User: The target is a putative lipoprotein from Leptonema: MARILVLAILTLLFTACHDPVEQKCLKICDKVVQCAASDQGAELQTRVRISCMDGCTIHQADILECYNENMECETLGKCMFNAIMSQY

The starting antibody Fv, with its heavy (HC) and light (LC) chains each numbered sequentially, is: VH: QVQLVESGGGLIQPGGSLRLSCAVSGFTVEYYDMTWVRQAPGKGLEWVSVIFLTGDTDYADSVVGRFTISRDNSKNTLYLQMNSLRAEDTAVYYCASTAFVLILGGLLGYWGQGTLVTVSS VL: DIQMTQSPSTLSASVGDRVTITCRASQSIGSKLAWYQQKPGKAPKLLIYDASSLVSGVPSRFSGSGSGTEFTLTISSLQPDDFATYYCQQYYGGPSLTFGQGTKVDIK

Predicted starting complex, target first:
């Protein structure tokens, strides 16, 4: 009983720390930083990543309708912009 | 739901000062470029100022030295401090945001409803 | 600064008409042009960016075209909801954004 409960709690905590939405957005936003800020200092790259994660985690379902990992930078930008604006 | 709500407009005499506020919900102001655009009565849209996500700022020539854009990240609020106001500053002032830009910088996807500033003798 | 000139300043049209609005830039801006719709007492609404890309939720009767210095906004079949003022805007020249003077579309 106690071992099963502890394992269930650890599984829930592990799932929260490795949220599938967050993991997909981390990969998408790595590409966004590469496209938008690869020649910029670390501070700007970090702010671009945070901005991307903010939008991506809220709008992931819409982003995934147009996203693929082989997109050119301009097409990725349009994909993300349209997804973010879909509720406005 | 994204919402931008301007406040602080009103009637002021030339030479006076006003501070406009833009309360933002639905995204974190700190991580986006935030912009003020104004529209004189019966006229077109005029860009006023921007604060970049880096904290850097820029201004239109017509307001530089008189207006200051700023943000309070703890309140998720954008400000425009307007000093030495002139009759030609009479306008509806909008806050706006690019929301997110990879290569679409300068594009204004989110807008508030505006606040009226009237500068009159 | 990059100057944006719209034409016409005003036009009158009926429901169902095809409407075309033009925007000229004083120098090449590539495709970095947006179109906004504004109704009286309301904030502008972004319709089109990158010259021809529709924002999600914008009706397909709106289309944009052009590159360099000449751009058009077309409404293929005007609806009652489309009577408004339209602005073009360049976003090529850094933080300094420049808008056209606007085109008012009125009921004939």
């Amino acid at each position: 009983m106690a071992r099963i409960l502890v394992l269930a709690i650890l599984t829930l905590l592990f799932t929260a720390c490795h949220d599938p939405v967050e993991q997909k957005c981390l990969k998408i936003c790595d590409k966004v930083v590469q496209c938008a800020a690869s020649d910029q200092g670390a501070e700007l790259q970090t702010r671009v990543r945070i901005s991307c994660m903010d939008g991506c985690t809220i709008h992931q379902a819409d982003i995934l309708e147009c996203y693929n990992e082989n997109m050119e930078c301009e097409t990725l930008g349009k994909c993300m912009f349209n997804a973010i604006m879909s509720q406005y | 739901q994204v919402q931008l709500v301007e406040s602080g407009g009103g009637l002021i005499q030339p030479g006076g000062s006003l501070r406009l506020s833009c309360a933002v919900s639905g995204f974190t102001v700190e991580y986006y470029d935030m912009t003020w655009v104004r529209q004189a009565p019966g006229k077109g849209l005029e860009w006023v100022s921007v604060i970049f996500l880096t904290g850097d700022t820029d201004y239109a020539d017509s307001v530089v030295g008189r207006f200051t854009i700023s943000r309070d990240n703890s309140k998720n609020t954008l400000y425009l401090q307007m000093n030495s106001l002139r009759a030609e500053d009479t306008a509806v002032y909008y806050c706006a945001s690019t929301a997110f830009v990879l290569i679409l910088g300068g594009l204004l996807g989110y807008w508030g409803q505006g606040t009226l500033v009237t500068v009159s003798s | 600064d990059i100057q944006m000139t719209q034409s016409p300043s005003t036009l009158s049209a009926s429901v169902g008409d095809r409407v075309t609005i033009t925007c000229r830039a004083s120098q090449s801006i590539g495709s970095k042009l947006a179109w906004y719709q504004q109704k009286p007492g309301k904030a502008p609404k972004l319709l089109i960016y990158d010259a021809s890309s529709l924002v999600s939720g914008v009706p397909s009767r709106f289309s944009g075209s052009g590159s360099g210095t000449e751009f058009t906004l077309t409404i293929s079949s005007l609806q009652p909801d489309d009577f408004a003022t339209y602005y073009c805007q360049q976003y090529y020249g850094g933080p300094s954004l420049t808008f056209g003077q606007g085109t008012k579309v009125d009921i004939k």

Reply: All structures and binding outcomes here are computed predictions, not measurements.

User: What happens with HC Tyr31 to His, HC Ile103 to Arg and LC Leu54 to Asn?

Reply: This design is predicted to weaken binding. HC Tyr31 originally rests against target Ile50 and Ser51, with a backbone hydrogen bond to Ser51, while the other two residues only graze the target. The edited antibody cannot be placed reliably, so the cause is unclear.

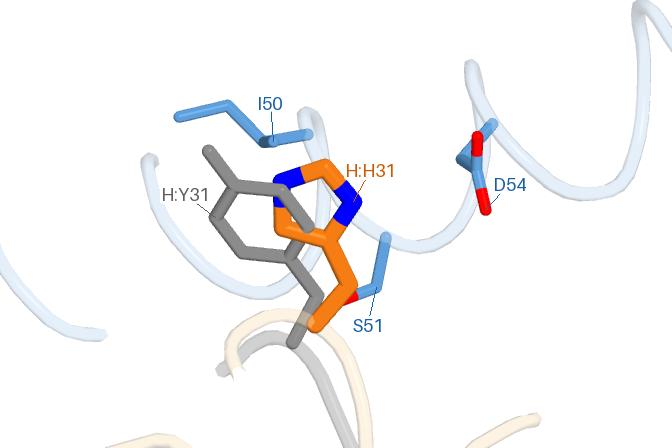
HC Tyr31 to His, with the old side chain gray, the new one orange, and target Ile50, Ser51 and Asp54 blue. In every panel, a dashed line is a polar contact in that particular model; the text counts only contacts that most of the models share.

User: What about HC Glu30 to Thr, HC Leu53 to Trp and HC Gly109 to Gln?

Reply: Together they are predicted to diminish binding greatly. Target Arg47 starts out held by a salt bridge from HC Glu30 and by packing from HC Leu53. Removing the charge or adding bulk might disrupt this, but no dependable structure emerges to show it.

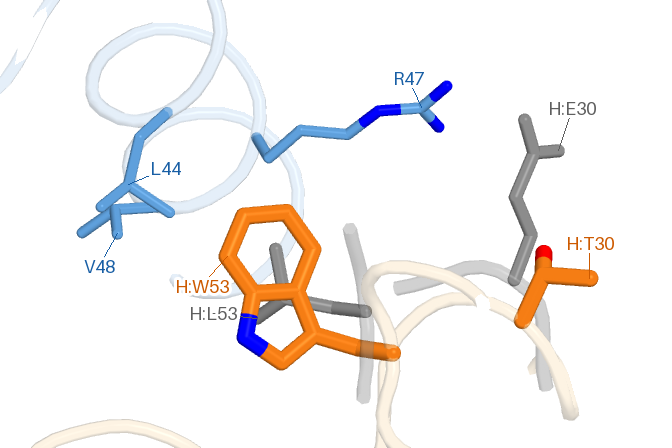
HC Leu53 to Trp and HC Glu30 to Thr, beside target Leu44, Arg47 and Val48.

User: And HC Leu107 to Asp alone?

Reply: It is predicted to weaken binding sharply. The leucine lies against target Phe81. The new pose is uncertain, but burying a carboxylate beside that hydrophobic ring is probably costly.

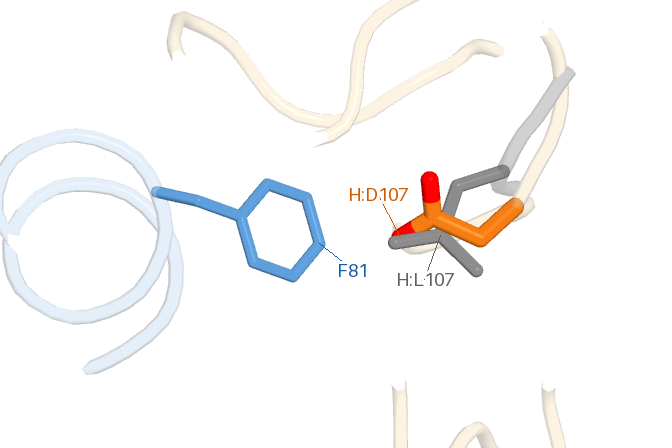
HC Leu107 to Asp, overlaid on the earlier design's pose beside target Phe81.

User: How do HC Phe100 to Leu, HC Val101 to Pro and HC Leu102 to Gly fare?

Reply: They are predicted to strengthen binding, making this design the current lead. HC Phe100 contacts target Val32, Cys52, Met80 and Ile84, whereas leucine keeps only Met80, and HC Gly102 nearly lets go of target Ala36. In exchange, HC Pro101 meets target Ser51 and HC Ile103 reaches target Val32. The loop may settle better, though no single edit can take the credit.

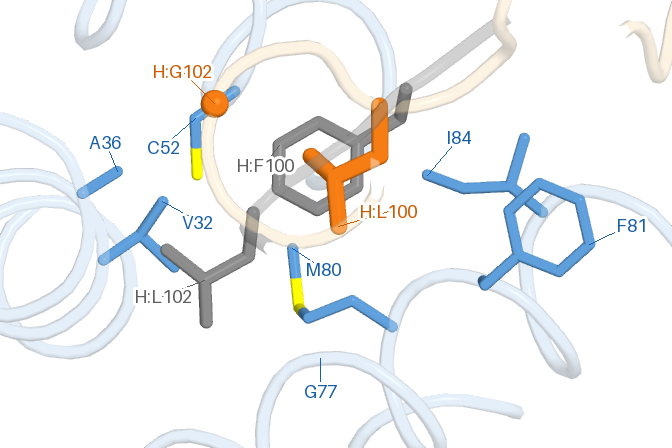
HC Phe100 to Leu and HC Leu102 to Gly, with target residues including Val32, Ala36, Met80 and Ile84.

User: What does HC Ile103 to Phe do to the current lead?

Reply: It is predicted to boost binding and is carried forward. Phenylalanine keeps isoleucine's contacts with target Val32, Cys35 and Gly77 and adds Cys73 and Leu76, suggesting that the ring fills this hydrophobic pocket better. HC Leu100 also gains target Gly77 and Phe81, although HC Leu104 leaves Gly77 and LC Tyr49 loses a hydrogen bond to the target Lys78 backbone.

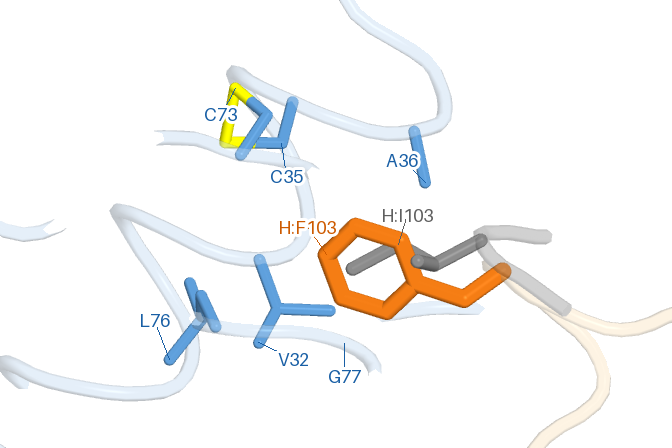
HC Ile103 to Phe among target Val32, Cys35, Ala36, Cys73, Leu76 and Gly77.

User: What about HC Tyr31 to Ser, HC Gly109 to Ser and LC Tyr49 to Leu?

Reply: Binding is predicted to weaken greatly. Two rings disappear: HC Tyr31 from target Arg47, Ile50 and Ser51, and LC Tyr49 from target Lys78, Phe81 and Asn82. Lost packing is a plausible cause, but there is no trustworthy pose to confirm it.

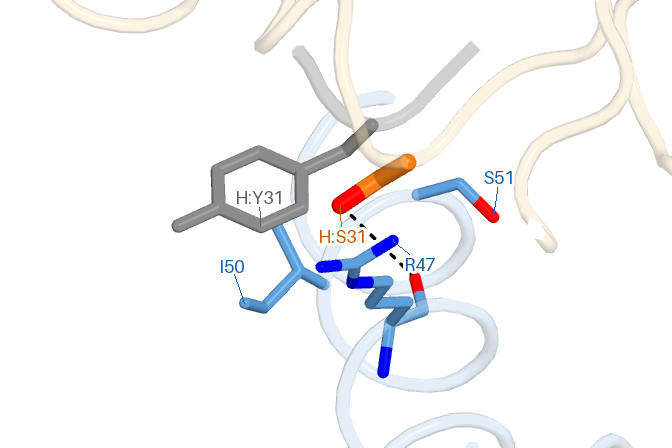
HC Tyr31 to Ser near target Arg47, Ile50 and Ser51.

User: And HC Gly109 to Trp by itself?

Reply: That is predicted to diminish binding severely. The glycine just brushes target Met85 and Tyr88. The new complex cannot be modelled with confidence, but an indole is probably too large for the space.

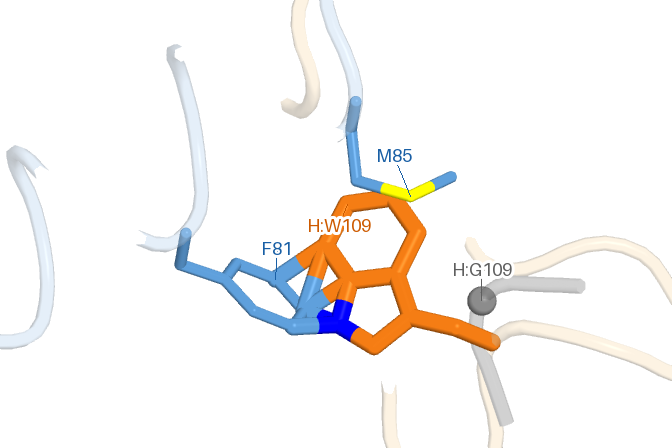
HC Gly109 to Trp beside target Phe81 and Met85.

User: What comes of HC Phe27 to Leu, HC Leu53 to Ala and HC Phe103 to His?

Reply: The combination is predicted to weaken binding greatly, and its pose is unresolved. Alanine likely gives up HC Leu53's packing against target Leu44, Arg47 and Val48, while polar histidine may suit HC Phe103's pocket poorly. HC Phe27 has little target contact to lose.

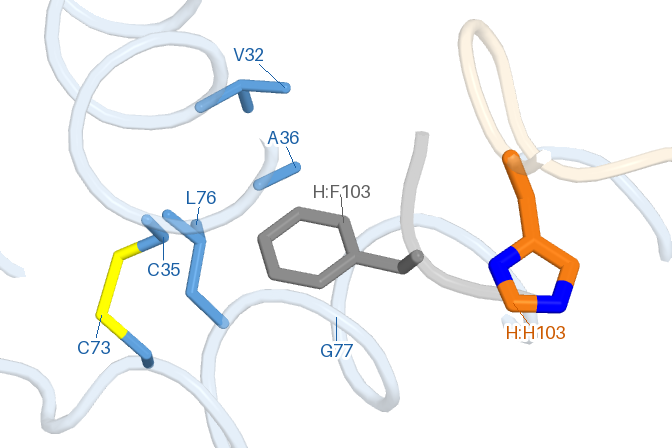
HC Phe103 to His, overlaid on the earlier design's pose, with target residues including Val32, Cys35 and Leu76.

User: How about HC Tyr32 to His?

Reply: It is predicted to leave binding about unchanged, so the current lead stays. Tyrosine's hydrogen bond to target Asp54 gives way to one with Ser51, plus packing against Asp54, and HC Leu100 loses target Gly77. The trade appears roughly even.

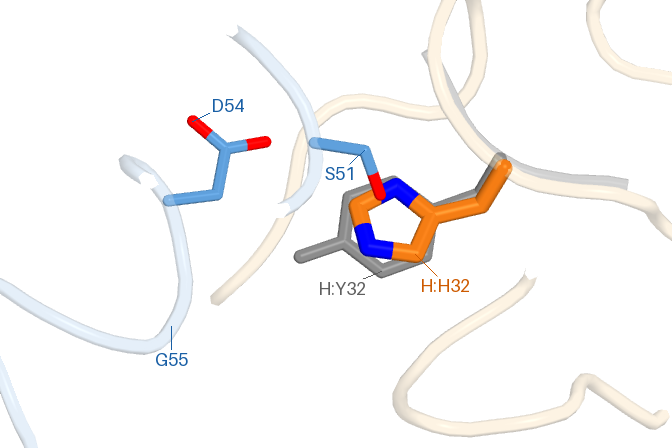
HC Tyr32 to His near target Ser51, Asp54 and Gly55.

User: And HC Thr28 to Lys, HC Pro101 to Leu and HC Gly102 to Leu?

Reply: These are predicted to diminish binding sharply. All three original residues touch the target only lightly in the current lead, and the new design has no reliable pose, so contacts explain little. The proline and glycine may matter for loop shape.

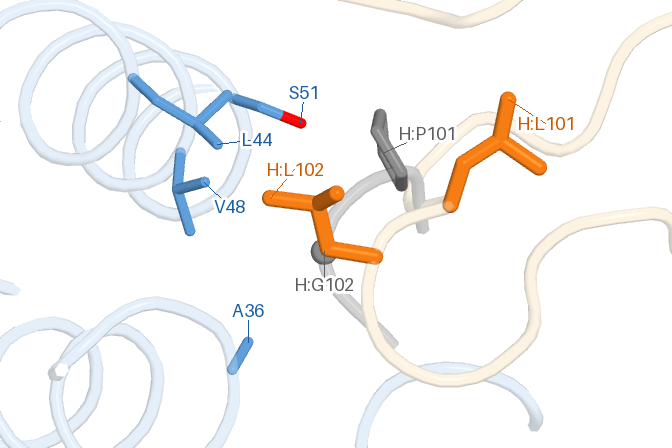
HC Gly102 to Leu and HC Pro101 to Leu, with target Ala36, Leu44, Val48 and Ser51.

User: What happens with HC Ala99 to Ile, LC Val55 to Leu and LC Ser56 to Leu?

Reply: This design is predicted to weaken binding greatly. HC Ile99 adds target Ile84 and Met85, and LC Leu55 adds target Phe81. However, LC Ser56's hydrogen bond to the target Asn82 backbone disappears, and farther away HC Tyr32 switches from target Asp54 to Ser51. The extra bulk may shift the whole fit.

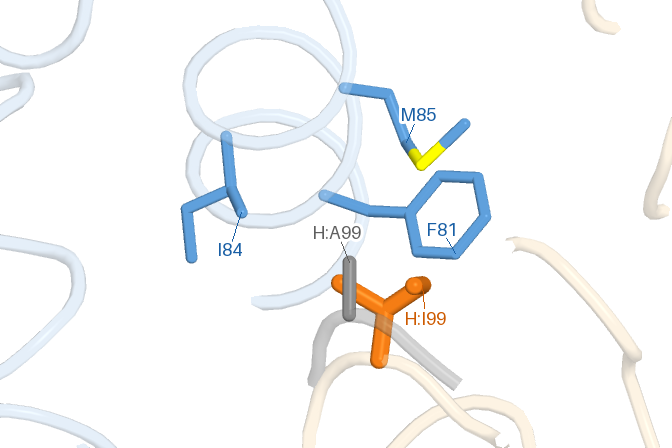
HC Ala99 to Ile beside target Phe81, Ile84 and Met85.

User: What about HC Phe27 to Asn, HC Phe103 to Met and HC Tyr110 to Val?

Reply: They are predicted to diminish binding. HC Met103 retains target Leu76 and Gly77 but misses Val32, Cys35 and Cys73. HC Val110 keeps target Tyr88 but loses Met85, and HC Asn27 remains peripheral. Thinner hydrophobic packing is a likely contributor.

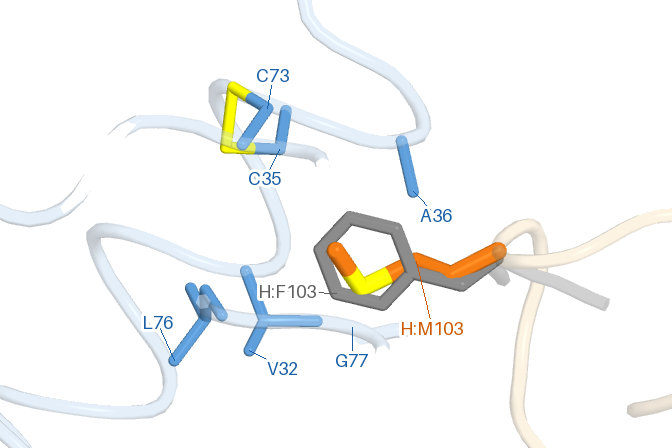
HC Phe103 to Met among target Val32, Cys35, Ala36, Cys73, Leu76 and Gly77.

User: And HC Tyr32 to Phe, LC Tyr49 to Thr and LC Ser53 to His?

Reply: Binding is predicted to weaken severely. The original residues hydrogen-bond to target Asp54, Asn82 and Lys78, respectively. No convincing pose results, but those bonds are at risk, and threonine probably cannot cover target Phe81 as LC Tyr49 does.

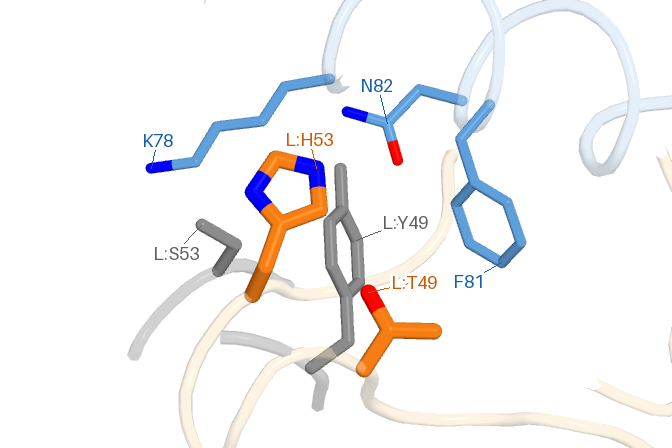
LC Tyr49 to Thr and LC Ser53 to His, near target Lys78, Phe81 and Asn82.

User: What does HC Tyr32 to Glu do?

Reply: It is predicted to diminish binding greatly. The hydrogen bond moves from target Asp54 to Ser51. Histidine makes the same switch harmlessly, so the likelier problem is placing a negative charge near Asp54, or losing the ring.

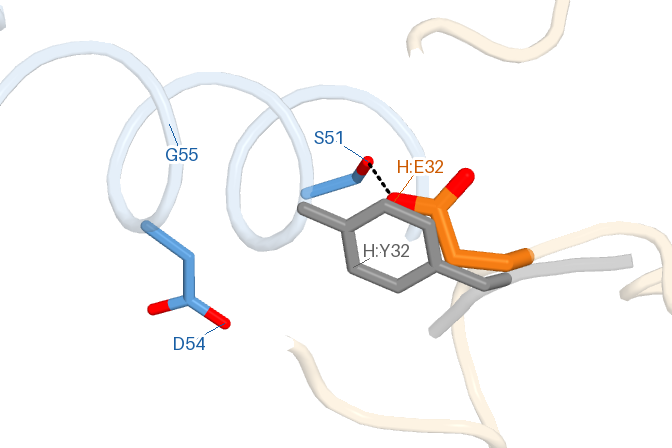
HC Tyr32 to Glu near target Ser51, Asp54 and Gly55.

User: How about HC Thr28 to Arg?

Reply: This edit is predicted to weaken binding sharply. Threonine grazes target Asp54, yet arginine makes no lasting contact despite its complementary charge. HC Glu30 loses its salt bridge to target Arg47, HC Tyr31 its packing with target Ser51, and HC Tyr32 its bond to Asp54, suggesting a displaced loop.

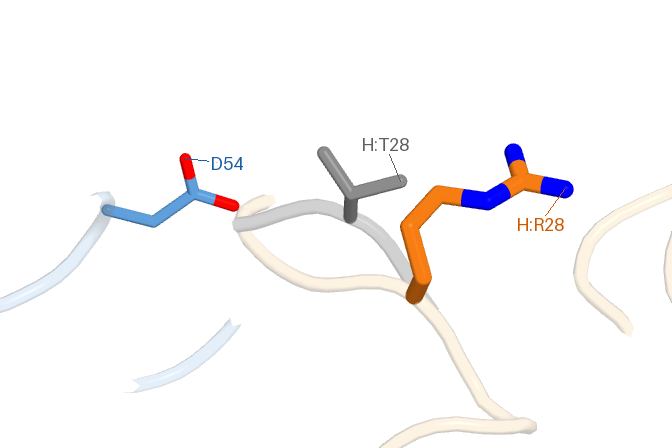
HC Thr28 to Arg with target Asp54.

User: And HC Tyr32 to His, HC Leu104 to Phe and HC Gly109 to Ala?

Reply: Together they are predicted to strengthen binding, and this design becomes the current lead. HC Phe104 spans target Gly77, Lys78 and Phe81, where leucine meets only Phe81. HC Ala109 nestles against target Phe81 and Met85, while HC His32 gives up the bond to target Asp54. Since histidine alone is about neutral, the added packing plausibly helps, though neither of the other edits is isolated.

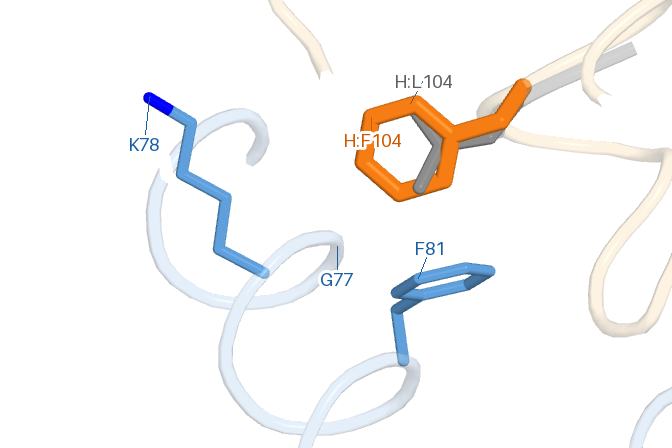
HC Leu104 to Phe beside target Gly77, Lys78 and Phe81.

User: Which design is best overall?

Reply: That one, which is predicted to bind far more strongly than the start, with moderate confidence in its interface. It carries HC Tyr32 to His, Phe100 to Leu, Val101 to Pro, Leu102 to Gly, Ile103 to Phe, Leu104 to Phe and Gly109 to Ala, with LC unchanged.

Its sequence is: VH: QVQLVESGGGLIQPGGSLRLSCAVSGFTVEYHDMTWVRQAPGKGLEWVSVIFLTGDTDYADSVVGRFTISRDNSKNTLYLQMNSLRAEDTAVYYCASTALPGFFGGLLAYWGQGTLVTVSS VL: DIQMTQSPSTLSASVGDRVTITCRASQSIGSKLAWYQQKPGKAPKLLIYDASSLVSGVPSRFSGSGSGTEFTLTISSLQPDDFATYYCQQYYGGPSLTFGQGTKVDIK

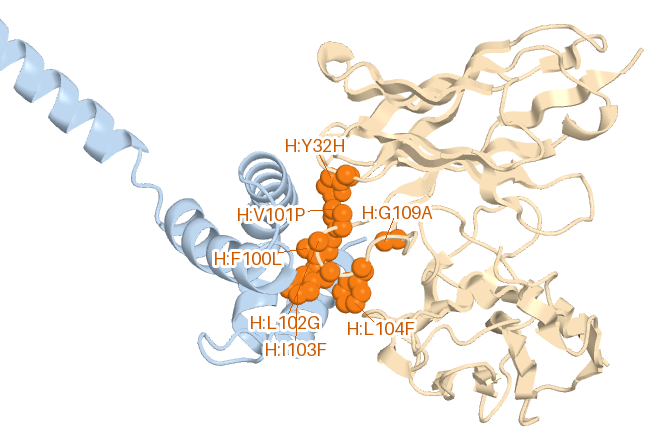
The final complex, with the target pale blue, the binder pale orange and side chains that differ from the start as orange spheres.

User: What does this target want from a binder?

Reply: The predictions favor well-fitted hydrophobic packing from the third HC loop. That means phenylalanine at HC 103 against target Val32, Cys35 and Leu76, and a nonpolar collar of HC Leu100, Phe104, Leu107 and Ala109 around target Phe81. HC Pro101 and Gly102 may shape that loop.

They also favor keeping the rings of HC Tyr31, HC Tyr110 and LC Tyr49 and the hydrogen bonds of LC Ser53 and Ser56, though this evidence comes from combined edits. Salt bridges from HC Glu30 to target Arg47 and from LC Asp50 to target Lys78 persist in the best design.

They disfavor aspartate at HC 107, glutamate at HC 32, arginine at HC 28 and tryptophan at HC 109. Added bulk appears to help only where the target leaves room for it.